The target is the sulfurtransferase-like selenium metabolism protein YedF, from bacteria.

Target sequence: MNPTKDNKKAVVLVFKGKGMGITNAQELKEKLANTFLTLLSGSNTLPKAICFYTDGVHLICQGSPILDILKDLEEKGVTLIACKTCLDYFNILDKVEVGIVGGMPDIISALWQADLVIEV

Starting nanobody sequence: EVQVVESGGGLVQPGGSLRLSCAASGFSSSFSDLRIGWYRQAPGNQHERVAIIYRSGSTYYPDSVKGRFTISRDNAKNTGYLQMNSLKSEDTAVYYCATHSIYISDPKREYWGQGTQVTVSS

Co-folded model of the target and the binder:
Amino acid sequence: MNPTKDNKKAVVLVFKGKGMGITNAQELKEKLANTFLTLLSGSNTLPKAICFYTDGVHLICQGSPILDILKDLEEKGVTLIACKTCLDYFNILDKVEVGIVGGMPDIISALWQADLVIEV
Amino acid sequence: EVQVVESGGGLVQPGGSLRLSCAASGFSSSFSDLRIGWYRQAPGNQHERVAIIYRSGSTYYPDSVKGRFTISRDNAKNTGYLQMNSLKSEDTAVYYCATHSIYISDPKREYWGQGTQVTVSS
């Protein structure tokens, strides 16, 4: 492992669902996602990037319950990458509020440059 | 060719106000699909983000300017604005407007203007 100039570990998070974890309790998934990201932001333990695909792409769109914390993370330099194919499938590309829209090659690049990948 | 041009900077006394303008042209995407940000840089410092306006019209401000600065946009004129009130000496900086496309496929997703000087001094 080659350290960066800042000695920061390149952590990449992945959201493939509408929140944290696997459960039918959607409100709980949303609350946990918000808590998790808020604590990361407050501790200055920031991921390098967060990737969103499949159902996770809803999290960066208008109406998402975690938009405020995602905007805060983006302001702090976290790259938020959402899958265009997924956004097109759900017909919500026009609802994207935060982050950037990329293809699978962009998601692959973020994942392969990571020191640690955490599927949330 | 994409162009982003700031205007409205100048010298102002503490407590005063200025309105900066950001004229944008040449984008392949609709201007309404862009995020517009205002940034500032004082000598010896890194760029500080001072305001963002999103596609929906939602805004974001750091605590240092919240309540004093207001970002807005006029999509019909392809122009963004930064209203700066209750200016302080620490607001002295070169102010930059930047536009961000949400599409990674756009040839250049981020465009910056050349900057406009704001000086707050007695």

All structures here are computed rather than measured, as is each verdict on whether a swap strengthens, weakens or preserves binding.

## I102S

The binder with I102S is a weaker predicted hit than the parent sequence, meaning the best design so far. In CDR3, I102 rests against target V96 and forms a backbone-to-backbone hydrogen bond with target V101. The mutant cannot be placed reliably on the target. Serine keeps the same backbone groups, so the likely cost is the missing hydrophobic side chain.

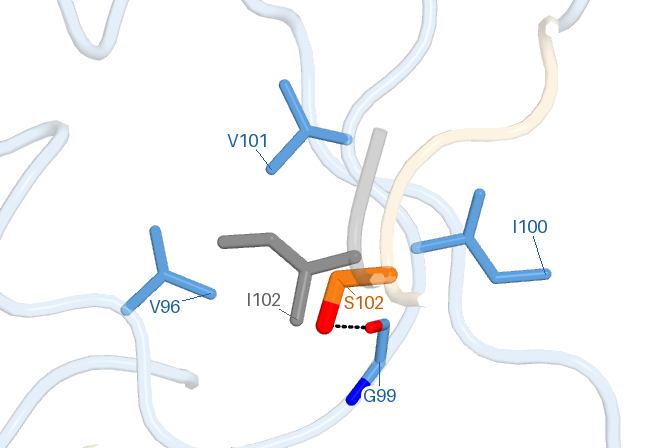
I102S beside target V96, G99, I100 and V101, with the old side chain gray, the new one orange and target residues blue. These views use one predicted model apiece and draw its polar contacts as dashes; a bond that most other predictions lack is treated as absent in the text.

## Y54F

With Y54F in CDR2, the target is expected to find the binder a looser partner. Phenylalanine lies against target K71 and E97 just as tyrosine does, so the contacts do not explain the drop. The swap removes only the hydroxyl, which suggests that a polar tip is useful among these charged residues.

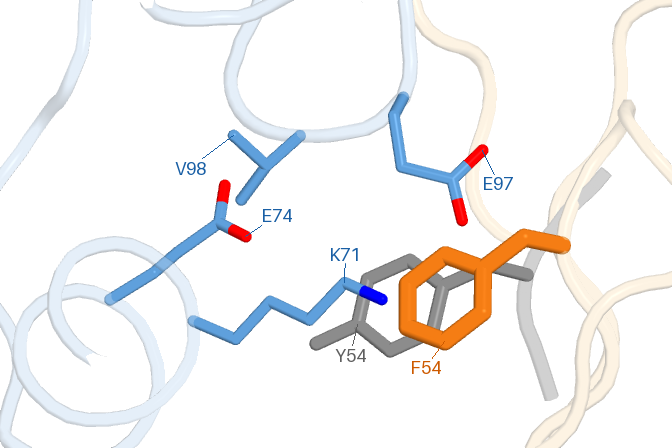
Y54F with target K71, E74, E97 and V98.

## Y54R

The predicted effect of Y54R on binding is about neutral, and the parent sequence stays. Arginine still leans on target K71 and trades the packing against E97 for salt bridges with target E74 and E75. Meanwhile, binder R35 loses its hydrogen bond to the target G99 backbone. The gains and losses may roughly cancel.

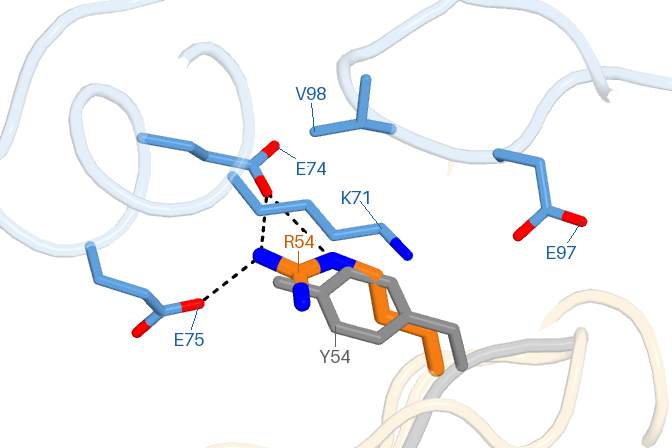
Y54R among target K71, E74, E75, E97 and V98.

## S56N

Mutant S56N has far lower computed affinity than the parent sequence. In CDR2, S56 hydrogen-bonds to target E97. Asparagine can also donate hydrogen bonds, but no dependable bound structure emerges for this mutant. Its larger amide may fit poorly where a short hydroxyl already reaches.

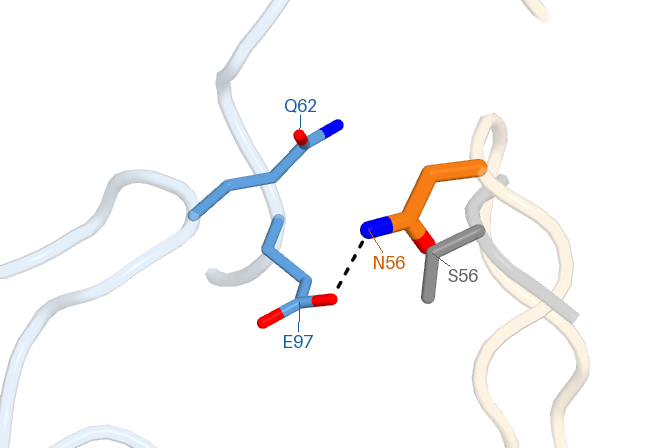
S56N next to target Q62 and E97.

## S58R

S58R makes the binder a weaker predicted hit than the parent sequence. S58, in CDR2, only grazes target K71 and E97. Arginine could in principle pair with the glutamate, but it also brings bulk and positive charge near the lysine. The mutant's placement is uncertain, so crowding and repulsion remain guesses.

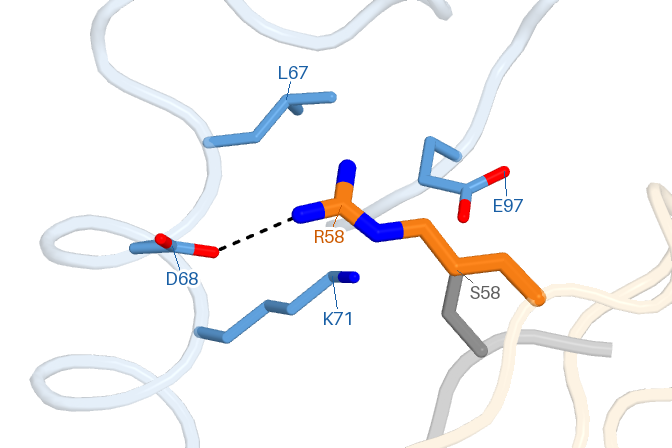
S58R with target L67, D68, K71 and E97.

## S56Y

If the binder carries S56Y, the target is predicted to find it a much looser partner. Tyrosine retains a hydroxyl but holds it beyond a rigid ring, probably too far out to reproduce serine's hydrogen bond with target E97. There is no trustworthy model of the mutant complex to confirm this.

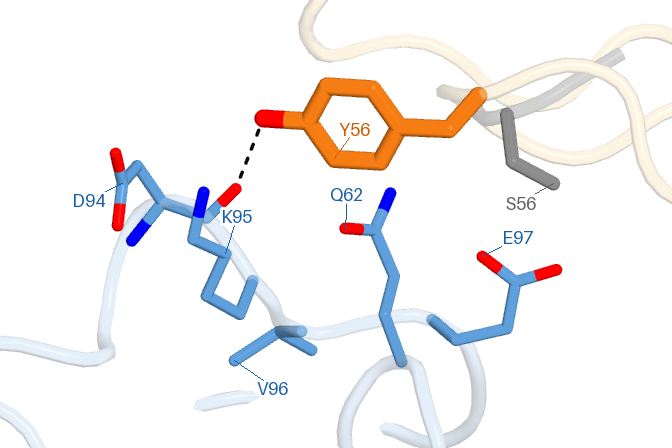
S56Y near target Q62, D94, K95, V96 and E97.

## I102R

The modelled effect of I102R on binding is strongly unfavorable. A long, charged side chain replaces the isoleucine that touches target V96, and the binding geometry is left unresolved. Together with I102S, this suggests that the patch around target V96 and V101 prefers a nonpolar partner.

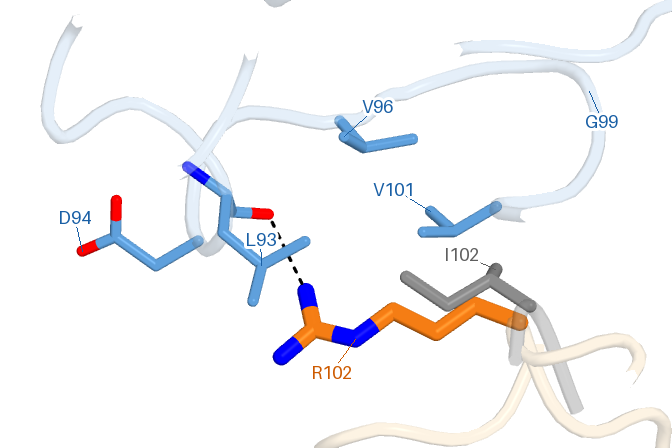
I102R with target L93, D94, V96, G99 and V101.

## Y54P

For mutant Y54P, predicted affinity falls far below that of the parent sequence. Proline lacks the reach that lets tyrosine cover target K71 and E97. It also removes a backbone NH and could distort CDR2, although the modelled complex is too uncertain to show whether it does.

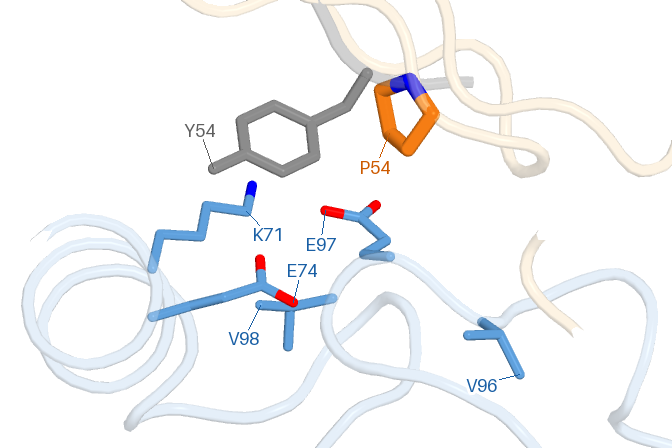
Y54P beside target K71, E74, V96, E97 and V98.

## Y54Q

The binder with Y54Q is a much weaker computed hit than the parent sequence, with no well-defined bound arrangement. Glutamine is polar but offers less surface than tyrosine to lay against target K71 and E97. Since only arginine matches tyrosine among the swaps tried here, the position seems to need both long reach and a polar end.

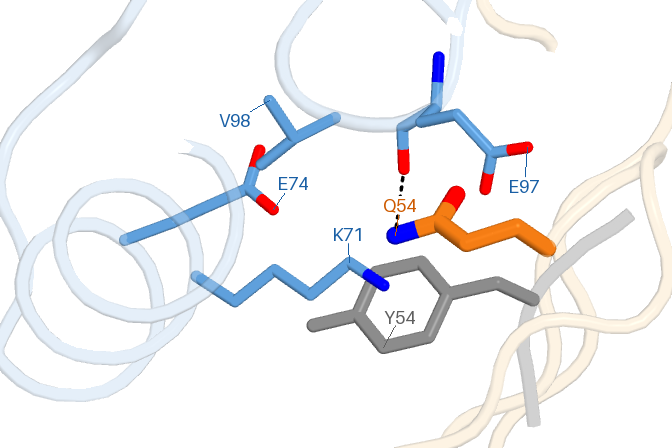
Y54Q with target K71, E74, E97 and V98.

## R55A

With R55A, the target is expected to find the binder a far looser partner. R55, in CDR2, hydrogen-bonds to the backbone of target V96, which alanine's methyl group cannot do. The mutant has no reliable docked structure, but loss of that anchor is a plausible cause.

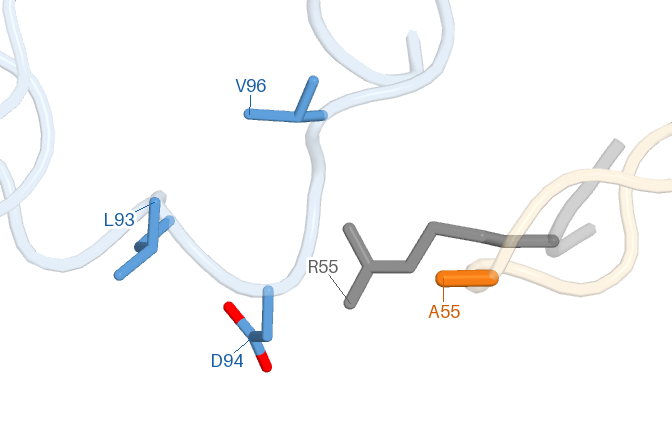
R55A near target L93, D94 and V96.

## I104A

The predicted effect of I104A on binding is favorable, and this mutant becomes the parent sequence. In CDR3, I104 presses against target I100, V101, G102 and D106. Alanine gives up that packing while keeping the backbone-to-backbone hydrogen bond with target V101. Lost contacts do not by themselves explain a gain; perhaps the smaller side chain lets the loop settle more easily along the target strand.

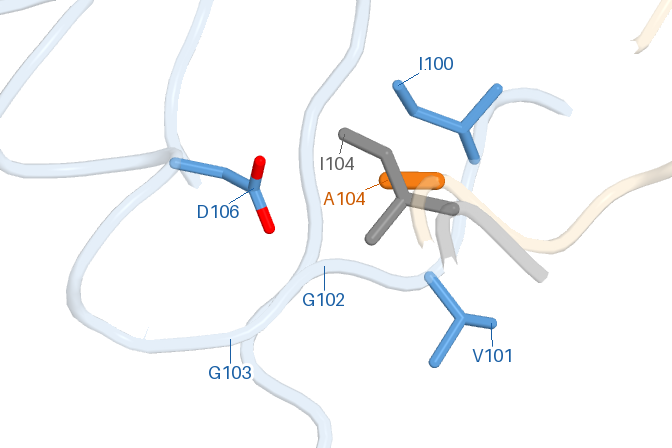
I104A alongside target I100, V101, G102, G103 and D106.

## R35H

Mutant R35H has computed affinity similar to the parent sequence and is not carried forward. In CDR1, arginine's salt bridge with target E74 gives way to a hydrogen bond from histidine to the target E97 backbone. Binder Y54 also loses its packing against target E97, as does binder R55 against target D94. The new bond may compensate, and the salt bridge appears replaceable.

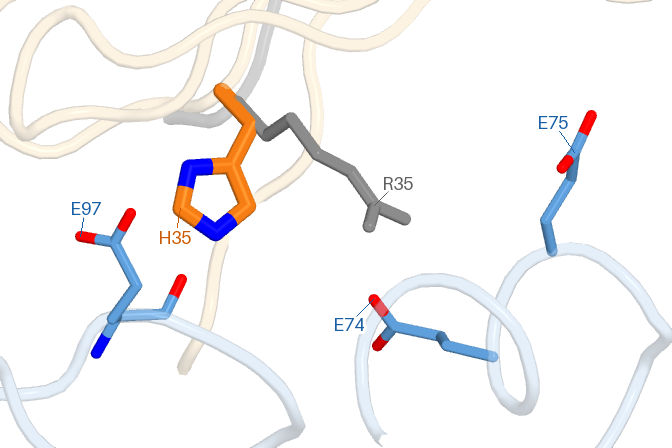
R35H with target E74, E75 and E97.

## R55Q

R55Q yields a far weaker predicted hit than the parent sequence. In this parent, R55 hydrogen-bonds to the backbones of target L93 and V96 and lies against target D94. Glutamine retains only the V96 bond. Binder S58 also loses a hydrogen bond to target K71, and binder I102 its packing against target V96. As with R55A, arginine's length and multiple donors seem hard to replace.

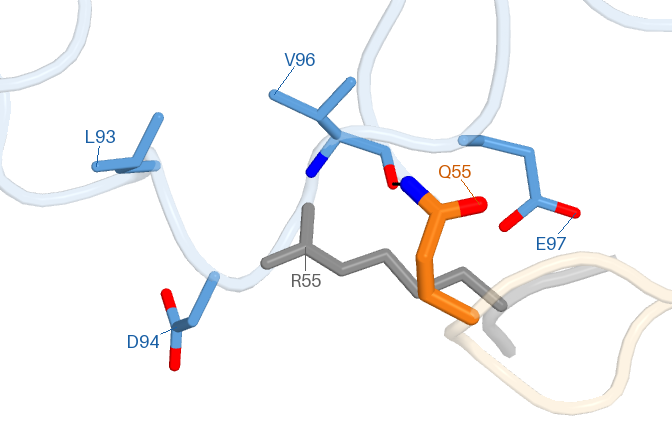
R55Q beside target L93, D94, V96 and E97.

## S56N with I104A

When S56N is made in the parent sequence carrying I104A, the target is again predicted to find the binder a much looser partner. Serine here touches target Q62 and hydrogen-bonds to target E97 through both backbone and side chain. Asparagine bonds to and rests on E97, but loses the backbone bond and the Q62 contact.

Binder Y60 gains packing against target E75, while binder R55 lets go of target D94 and V96, and binder I102 of target V96. The larger residue may shift neighboring anchors out of place.

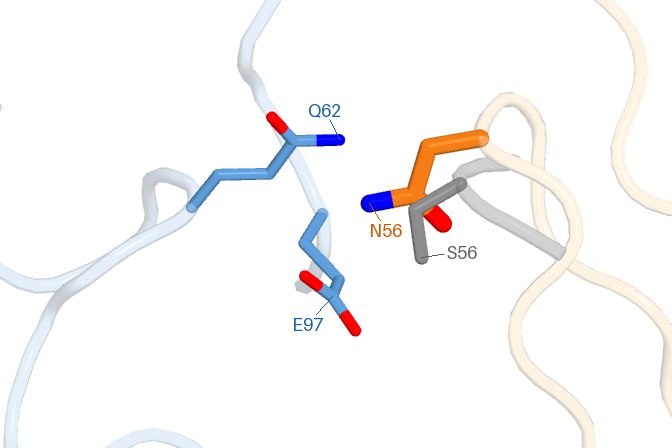
S56N with target Q62 and E97.

## Y60R

The computed effect of Y60R on binding is strongly favorable, and the swap joins I104A in the parent sequence. Y60, in CDR2, hydrogen-bonds to target D72 in the starting design but has no consistent contact once I104A is present. Arginine lies along target K71 and forms a salt bridge with target E75. Matching this acidic helix residue probably outweighs the loss of binder S58's hydrogen bond to target E97.

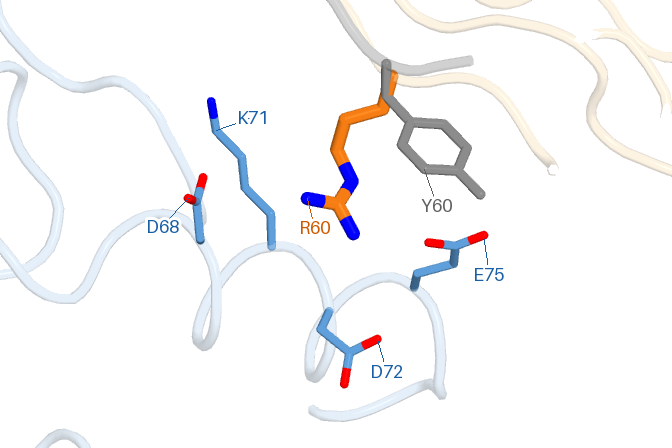
Y60R near target D68, K71, D72 and E75.

## H100F

Mutant H100F has about the same predicted affinity as the parent sequence and is not kept. Neither histidine nor phenylalanine at this CDR3 position makes a lasting contact with the target, which likely explains the indifference.

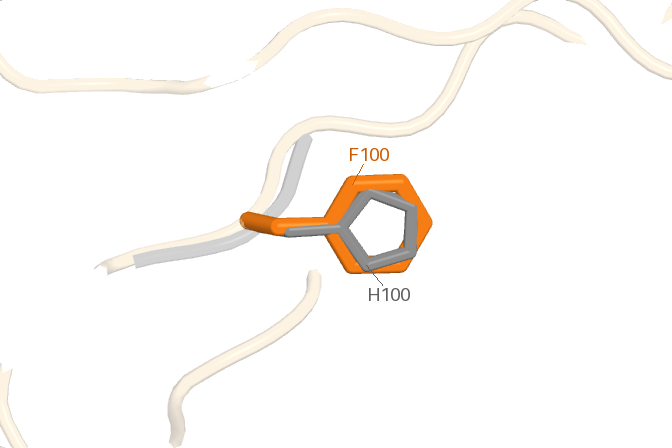
H100F, with no target residue close enough to draw.

## What the target wants

The best design carries Y60R and I104A. It is predicted to bind far better than the start, and its interface is modelled with confidence.

Final sequence: EVQVVESGGGLVQPGGSLRLSCAASGFSSSFSDLRIGWYRQAPGNQHERVAIIYRSGSTRYPDSVKGRFTISRDNAKNTGYLQMNSLKSEDTAVYYCATHSIYASDPKREYWGQGTQVTVSS

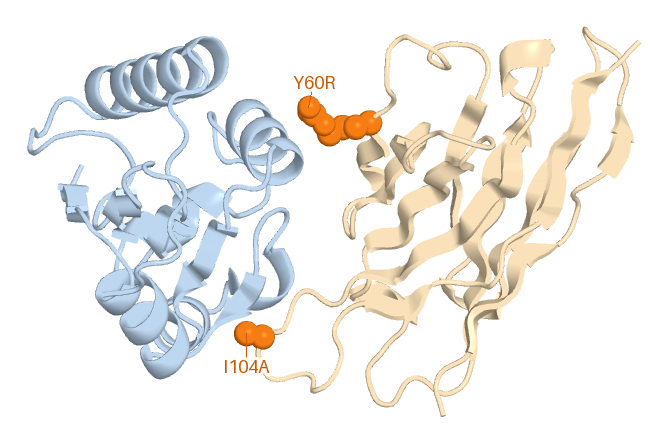
The whole final complex, with the target pale blue, the binder pale orange and the Y60R and I104A side chains as orange spheres.

The predictions favor positive charge facing the target's helical glutamates. Binder R35 pairs with target E74, though histidine does about as well, and framework R49 and CDR2 R60 both pair with target E75.

Elsewhere in CDR2, they favor a long, polar-tipped tyrosine or arginine at 54 against target K71, arginine at 55 to reach the target L93 and V96 backbones, and a small serine at 56 for target E97. In CDR3, they favor backbone pairing with target V101, with hydrophobic isoleucine at 102 and small alanine at 104. Binder Y103 and R109 rest on target V101 and I100 respectively, but like R49 they are untested.

The predictions disfavor serine or arginine at binder position 102; phenylalanine, proline or glutamine at 54; shorter side chains at 55; larger ones at 56; and arginine at 58. Added positive charge is therefore expected to help only where it meets an acidic partner without displacing a more useful side chain.